Q: What are the target and the starting design?

A: The target is a bacterial DUF3850 domain-containing protein, possibly just one domain of it: MSKTHHLKTDHDMFRAVIAGKKTCEIRFDDRGFKVGDTLILKETLYTGEEMKGSESMPLIYTGYEHMTKIKHILRGPVYGLMEGWVILSI

The binder is an antibody Fv, numbered sequentially along each chain: VH: EVKLVESGGGLVQPGGSLSLSCAASGFTFSDYAMTWVRQPPGKALEWLALIRTKRQGSTTEYSASVKGRFTISRDNSQSILYLQMNALRAEDSATYYCTRFNLKLRAMDYWGQGTTLTVSS VL: DIQMTQSPASLSVSVGETVTITCRATKNVNSYLAWYQQKQGRSPQLLVYAASNLLDGVPSRFSGSGSGTQFSLRINSLQSEDFGNYYCQHNMMMPLTFGGGTKLEIK

In silico complex, binder last:
């Protein structure tokens, strides 16, 4: 049974995915990603870095989303990708 | 050629209900988010609602001015966008436009001709 | 929510003049700002997306600029077909708010 994963996505990365320029996601796999799972990329108002650095920049979603499916998973450790990390082809 | 045609406007009493529809052609309707925008006579444009693509589960967003009273929906098999309007008020009197939202552009790239709603006592 | 303040509210100008319409956002909208033209009795049409990109078919006398909170639409050598209403709109996040509009009239 395939799962749906909701992923916070910085606006620059979101734009690159929508443009067809970014075709992968690099994530720490703490949830068991599998080929065929659905990803819902959810654009955030502030970047992950901004949210770490300021109480005045809370998690706010812009309302823009992109749905895609995992086509392939490269699992670390390999090619400099650390253990526990994956590259999800989308 | 992309085409959007609204219909269903008319005269309604305050508190009444009306359903608008928008027939879409010339593109793969289910691949696009769609919106409704209104314009009272002589006034500015106001975004009302958005419905996401079929792949995104056709989830919705509403402006505060219409949330709870208006419902946006879509029939992807017939390529029709709907706006169900309940509890109508005089301030809802406007021309209503169906628009296509292009996520790559982040803009409403096609607009219908509009259909006019008048709410009067 | 992000509000848009558009100025001027109206302009009366002659063909051949250069005009600039401005739009200010209450919060950073990056470059996610669009400009629409609405000729009298017609529906709006997209002119500019992402602050500065002209939609195909829009004359090069139009140009958009700005980022963050301050934006402009410039029309060089105004033509008779350019008269009408102009609206900015941010597309940074929901709700997608329009400016109050600028009416461009022939002098």
């Amino acid at each position: 049974m395939s799962k749906t994963h909701h992923l916070k996505t910085d606006h620059d990365m979101f734009r690159a995915v929508i443009a067809g320029k970014k075709t992968c996601e690099i994530r720490f796999d703490d949830r068991g990603f599998k080929v065929g799972d659905t990803l819902i990329l959810k654009e955030t108002l502030y970047t992950g870095e901004e949210m770490k650095g300021s109480e005045s920049m809370p998690l706010i979603y812009t309302g823009y989303e992109h749905m895609t499916k995992i086509k392939h998973i490269l699992r670390g450790p390999v090619y400099g990708l650390m253990e526990g990390w994956v590259i999800l082809s989308i | 050629e992309v085409k959007l045609v609204e219909s269903g406007g008319g005269l309604v009493q305050p508190g009444g209900s009306l359903s608008l529809s928008c027939a879409a052609s010339g593109f793969t309707f289910s691949d696009y988010a769609m919106t409704w925008v209104r314009q009272p006579p002589g006034k500015a444009l106001e975004w009302l609602a958005l419905i996401r693509t079929k792949r995104q589960g056709s989830t919705t967003e509403y402006s505060a001015s219409v949330k709870g009273r208006f419902t946006i929906s879509r029939d992807n098999s017939q390529s029709i966008l709907y706006l169900q309007m309940n509890a109508l008020r005089a301030e809802d009197s406007a021309t209503y436009y169906c628009t296509r939202f292009n996520l790559k552009l982040r803009a409403m790239d096609y607009w219908g001709q509009g259909t006019t709603l008048t709410v009067s006592s | 929510d992000i509000q848009m303040t558009q100025s001027p509210a109206s302009l009366s100008v002659s063909v051949g003049e250069t005009v600039t319409i401005t739009c200010r956002a209450t919060k950073n909208v990056n470059s996610y700002l669009a400009w629409y033209q609405q000729k009298q009795g017609r529906s709006p049409q997209l002119l500019v997306y992402a602050a500065s990109n002209l939609l195909d078919g829009v004359p090069s006398r139009f140009s958009g600029s700005g980022s963050g909170t301050q934006f402009s639409l410039r029309i060089n050598s105004l033509q008779s077909e350019d008269f009408g209403n102009y609206y900015c709109q941010h597309n940074m996040m929901m709700p997608l708010t329009f400016g109050g509009g600028t009416k461009l009239e022939i002098k």

All structures and binding outcomes here are computed, and none has been checked by experiment.

Q: How does the antibody sit?

A: It surrounds the target's loop residue Tyr64, which meets heavy Phe101, Leu103 and Arg106 and light Asn91 and Met94. Arg106 also forms a salt bridge with target Glu43. Heavy Arg52 and Gln56 hydrogen-bond to the target backbone at Gly63 and Glu65, while light Asn30 bonds to His11 on a target helix.

Q: What happens with heavy A33Y and R55Q plus light Y32F?

A: This mutant is predicted to be beneficial and becomes the incumbent. In CDR-H1, Tyr33 reaches the target's Glu65 backbone with a hydrogen bond, where alanine had no stable contact. Gln55 lies against target Met67, as arginine did. Light Phe32 settles onto target His11 and Arg15, which tyrosine only grazed. Either new contact could explain the gain.

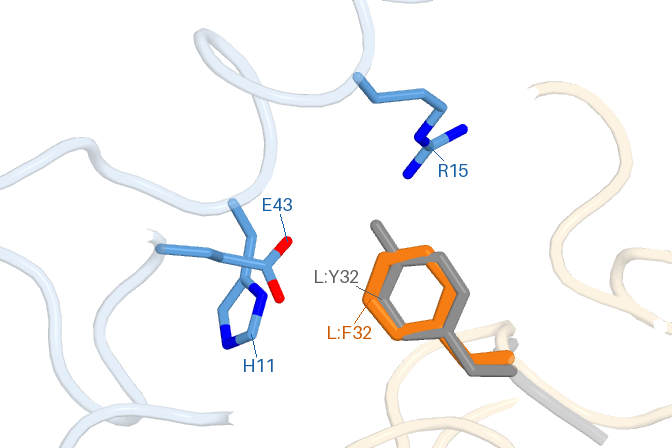
Light Y32F beside target His11, Arg15 and Glu43, with the old side chain gray, the new one orange and target residues blue. Throughout, dashed lines are the polar contacts of just the one model drawn; a bond that most other predictions lack is treated as absent in the text.

Q: And heavy K104E with light M92I?

A: The pair is predicted to be beneficial, so both are kept. Heavy 104 still touches target Ile18, and light 92 still touches His11 and Leu45, so the contacts leave the gain unexplained. Glutamate may better suit a helix bearing Arg15, or the stiffer isoleucine may steady CDR-L3.

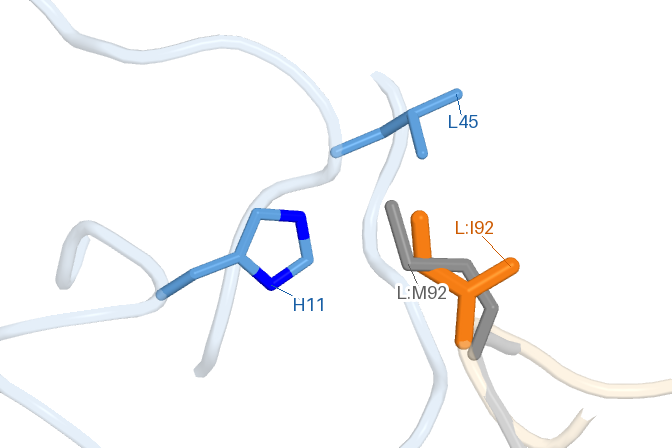
Light M92I with target His11 and Leu45.

Q: What about light N91F and I92E?

A: They are predicted to be strongly deleterious, with no reliable placement of the antibody. In the incumbent, the Asn91 backbone bonds to target Tyr64 and Ile92 covers His11 and Leu45. Added bulk at 91 or a charge near that leucine might disturb the fit.

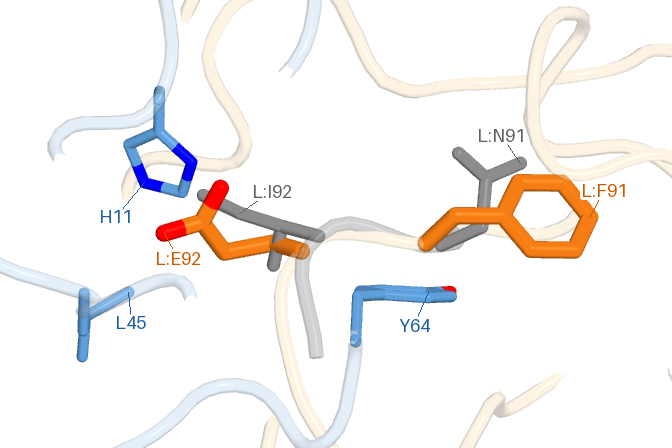
Light I92E and N91F, overlaid on the earlier pose, with target His11, Leu45 and Tyr64.

Q: How do heavy Y33L and light L96H fare?

A: This combination is predicted to be strongly deleterious. Leu33 rests against target Tyr64 but cannot make the bond to the Glu65 backbone, and heavy Arg52 and Gln56 lose their packing against Glu65. His96 gains a hydrogen bond to Tyr64, which leucine only brushed, apparently too little to compensate.

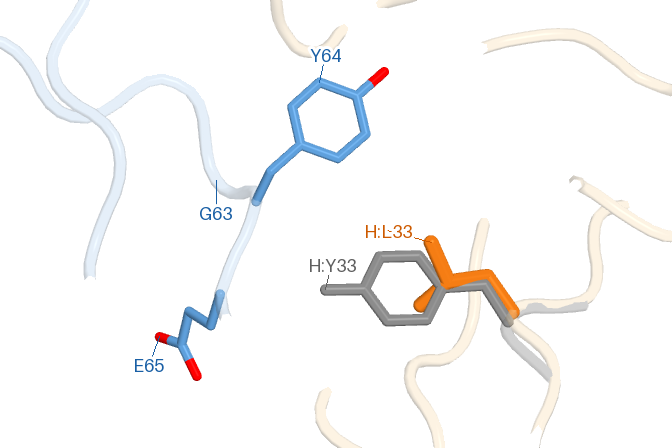
Heavy Y33L with target Gly63, Tyr64 and Glu65.

Q: What of heavy Q56F with light N91E?

A: The mutant is predicted to be deleterious. Phe56 makes no lasting contact, giving up glutamine's packing and backbone hydrogen bond at target Glu65. Glu91 keeps the bond to Tyr64, which uses the antibody's main chain, though its charge could carry a separate cost.

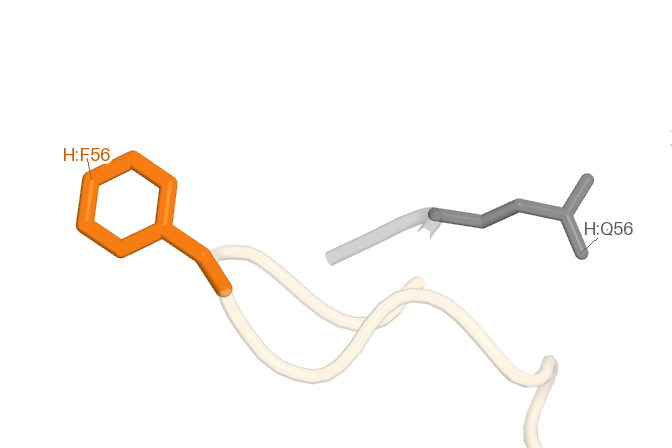
Heavy Q56F, with the old binder overlaid on the new pose and no target residue close enough to draw.

Q: Suppose heavy F101R comes with light F32Q?

A: That is predicted to be strongly deleterious, and the binding position becomes uncertain. Two aromatic rings disappear, one from target Tyr64 and one from His11 and Arg15. Flexible polar side chains probably replace those flat surfaces poorly.

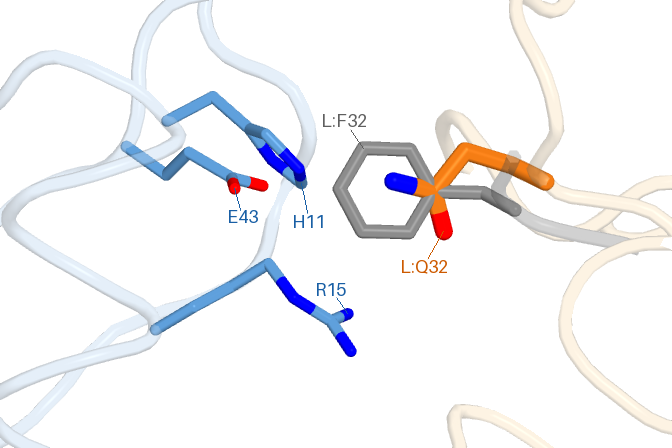
Light F32Q with target His11, Arg15 and Glu43.

Q: And heavy Q56N with F101H?

A: These are predicted to be beneficial, making a new incumbent. The shorter Asn56 shifts from target Glu65 to His66 and Met67, bonding to the Met67 backbone. His101 keeps a ring against Tyr64 and adds a hydrogen bond to it. Heavy Tyr33 and light Leu96 also close in on Tyr64, while heavy Leu103 leaves Phe14 and Glu104 leaves Ile18. A better enclosed Tyr64 may outweigh those losses.

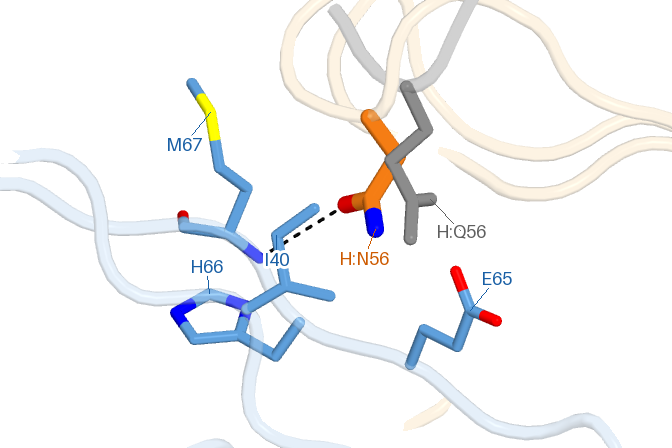
Heavy Q56N with target Ile40, Glu65, His66 and Met67.

Q: What do heavy R52N and N56R do?

A: Together they are predicted to be deleterious. Asn52 loses arginine's bond to the target's Gly63 backbone and scarcely reaches Glu65. Arg56 abandons His66 and Met67. Leu103 regains Phe14, but CDR-H2 gives up two backbone bonds, a plausible cause.

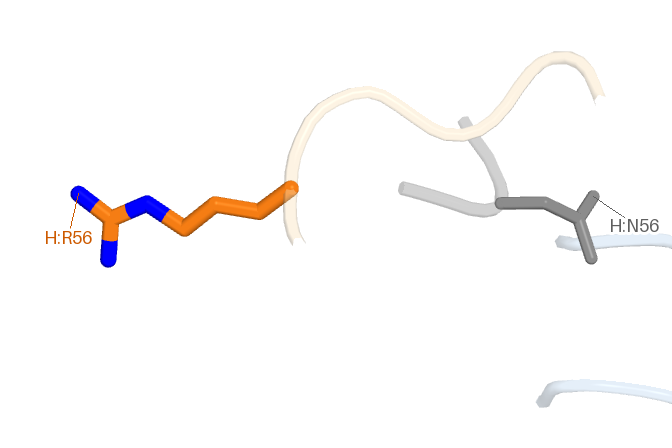
Heavy N56R, with the old binder overlaid on the new pose and no target residue within drawing range.

Q: How about heavy Y33F and light I92R?

A: The result is predicted to be deleterious. Without the hydroxyl, Phe33 loses the bond to target Glu65 and only skims Tyr64. Arg92 leaves His11 but gains a salt bridge with Glu43 and a bond to the Leu45 backbone. Those additions may not repay the lost anchor, especially with heavy Arg106 already pairing with Glu43.

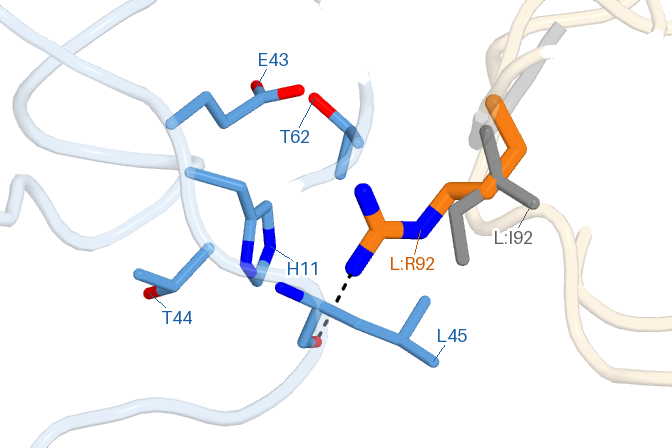
Light I92R with target His11, Glu43, Thr44, Leu45 and Thr62.

Q: What if heavy L103F joins light I92F?

A: The two are predicted to be strongly deleterious. Phe103 adds target Phe14 to leucine's contacts with Ile18 and Tyr64. Phe92 retains Leu45, but both it and light Phe32 lose His11. The larger rings may push the light chain off that helix.

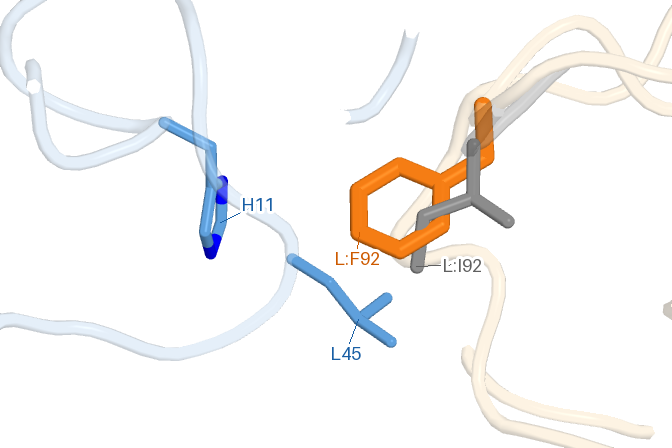
Light I92F with target His11 and Leu45.

Q: Consider heavy Y33S and R106Y with light F32V.

A: This set is predicted to be strongly deleterious. Ser33 falls short of target Tyr64 and Glu65, and Val32 loses Arg15 and hardly meets His11. In CDR-H3, Tyr106 spreads over His11, Arg15 and Tyr64, but replaces the Glu43 salt bridge with an uncharged hydrogen bond. Any of these losses could matter.

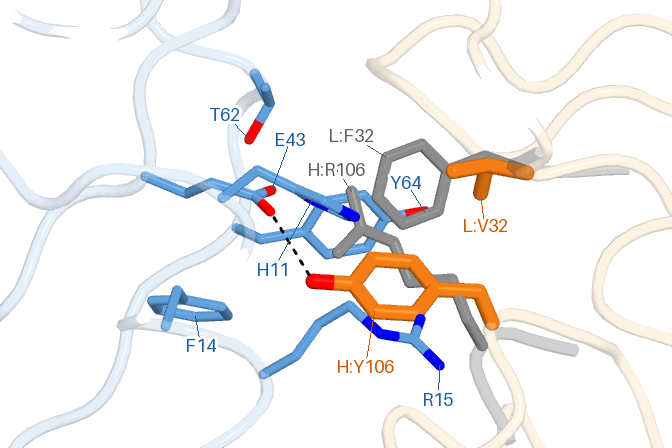
Heavy R106Y and light F32V with target His11, Phe14, Arg15, Glu43, Thr62 and Tyr64.

Q: Where do heavy R52H and T59L land?

A: They are predicted to be neutral, and the incumbent stays. His52 reproduces arginine's bond to the target's Gly63 backbone and its contact with Glu65, suggesting that reaching the backbone matters more than a full charge. Position 59 remains at the fringe of Glu65 with either residue.

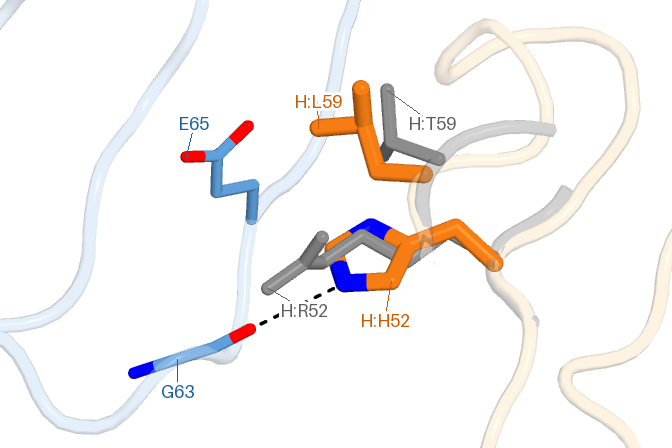
Heavy R52H and T59L with target Gly63 and Glu65.

Q: And heavy N56H and R106Y plus light N91I?

A: The trio is predicted to be strongly deleterious. His56 touches target Glu65 and Met67 without asparagine's backbone bond, and Tyr106 again trades the Glu43 salt bridge for a hydrogen bond. Ile91 preserves the main-chain bond to Tyr64. The weakened polar anchors are plausible culprits.

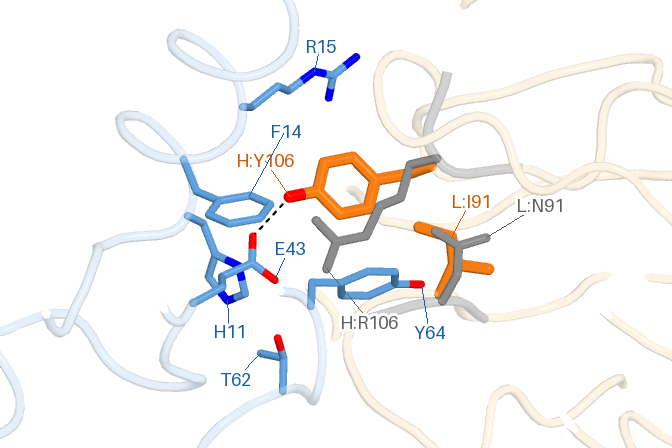
Heavy R106Y and light N91I with target His11, Phe14, Arg15, Glu43, Thr62 and Tyr64.

Q: What comes of heavy Y33V and R106T with light L96F?

A: These mutations are predicted to be strongly deleterious. Val33 loses hold of the target, and Thr106 bonds to Arg15 instead of engaging Glu43 and Tyr64. Phe96 touches Tyr64 as leucine did, but heavy His101 no longer presses against it. The central tyrosine seems to lose much of its enclosure.

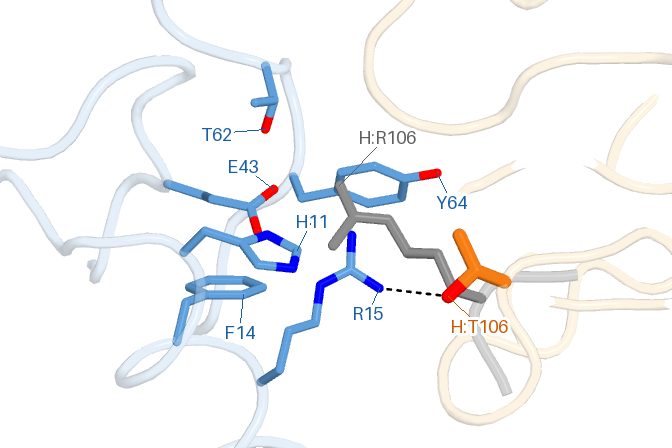
Heavy R106T with target His11, Phe14, Arg15, Glu43, Thr62 and Tyr64.

Q: How do heavy Q55R and E104P do with light M94Y?

A: The mutant is predicted to be strongly deleterious. Arg55 touches target Met67 but lacks the backbone bond that Gln55 makes in the incumbent. Pro104 meets Ile18 rather than Ala19. Tyr94 keeps methionine's contacts from Thr62 to Tyr64, while light Leu96 loses Tyr64. These modest shifts hardly explain so large a drop, though proline might strain CDR-H3.

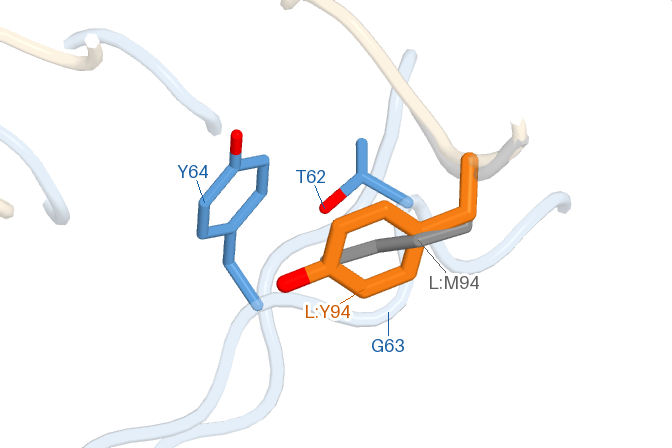
Light M94Y with target Thr62, Gly63 and Tyr64.

Q: Which design is best overall?

A: It carries heavy A33Y, R55Q, Q56N, F101H and K104E with light Y32F and M92I. Its interface is confidently modelled and predicted to be far better than the starting one: VH: EVKLVESGGGLVQPGGSLSLSCAASGFTFSDYYMTWVRQPPGKALEWLALIRTKQNGSTTEYSASVKGRFTISRDNSQSILYLQMNALRAEDSATYYCTRHNLELRAMDYWGQGTTLTVSS VL: DIQMTQSPASLSVSVGETVTITCRATKNVNSFLAWYQQKQGRSPQLLVYAASNLLDGVPSRFSGSGSGTQFSLRINSLQSEDFGNYYCQHNIMMPLTFGGGTKLEIK

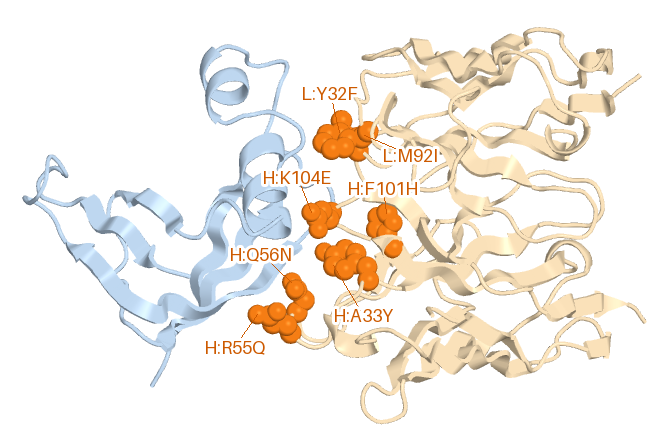
The final complex, with the target pale blue, the binder pale orange and the changed side chains as orange spheres.

Q: What does this target want from a binder?

A: Mutations always come in groups here, so individual preferences are inferences. The predictions favor enclosing target Tyr64 with heavy Tyr33, His101, Leu103 and Arg106 and light Met94 and Leu96. They also favor hydrogen bonds along the neighboring target backbone: heavy Tyr33 to Glu65, arginine or histidine at heavy 52 to Gly63, and the amides of heavy Gln55 and Asn56 to Met67. The light main chain adds bonds from 91 to Tyr64 and from 94 to Thr62.

Around that core, they favor arginine at heavy 106 for target Glu43, phenylalanine at light 32 for His11 and Arg15, and a medium hydrophobic side chain at light 92 for His11 and Leu45. They disfavor mutants that remove Tyr33 or Arg106, replace light Asn91, put bulky residues at heavy 56, or put a ring or charge at light 92, even when new contacts appear elsewhere.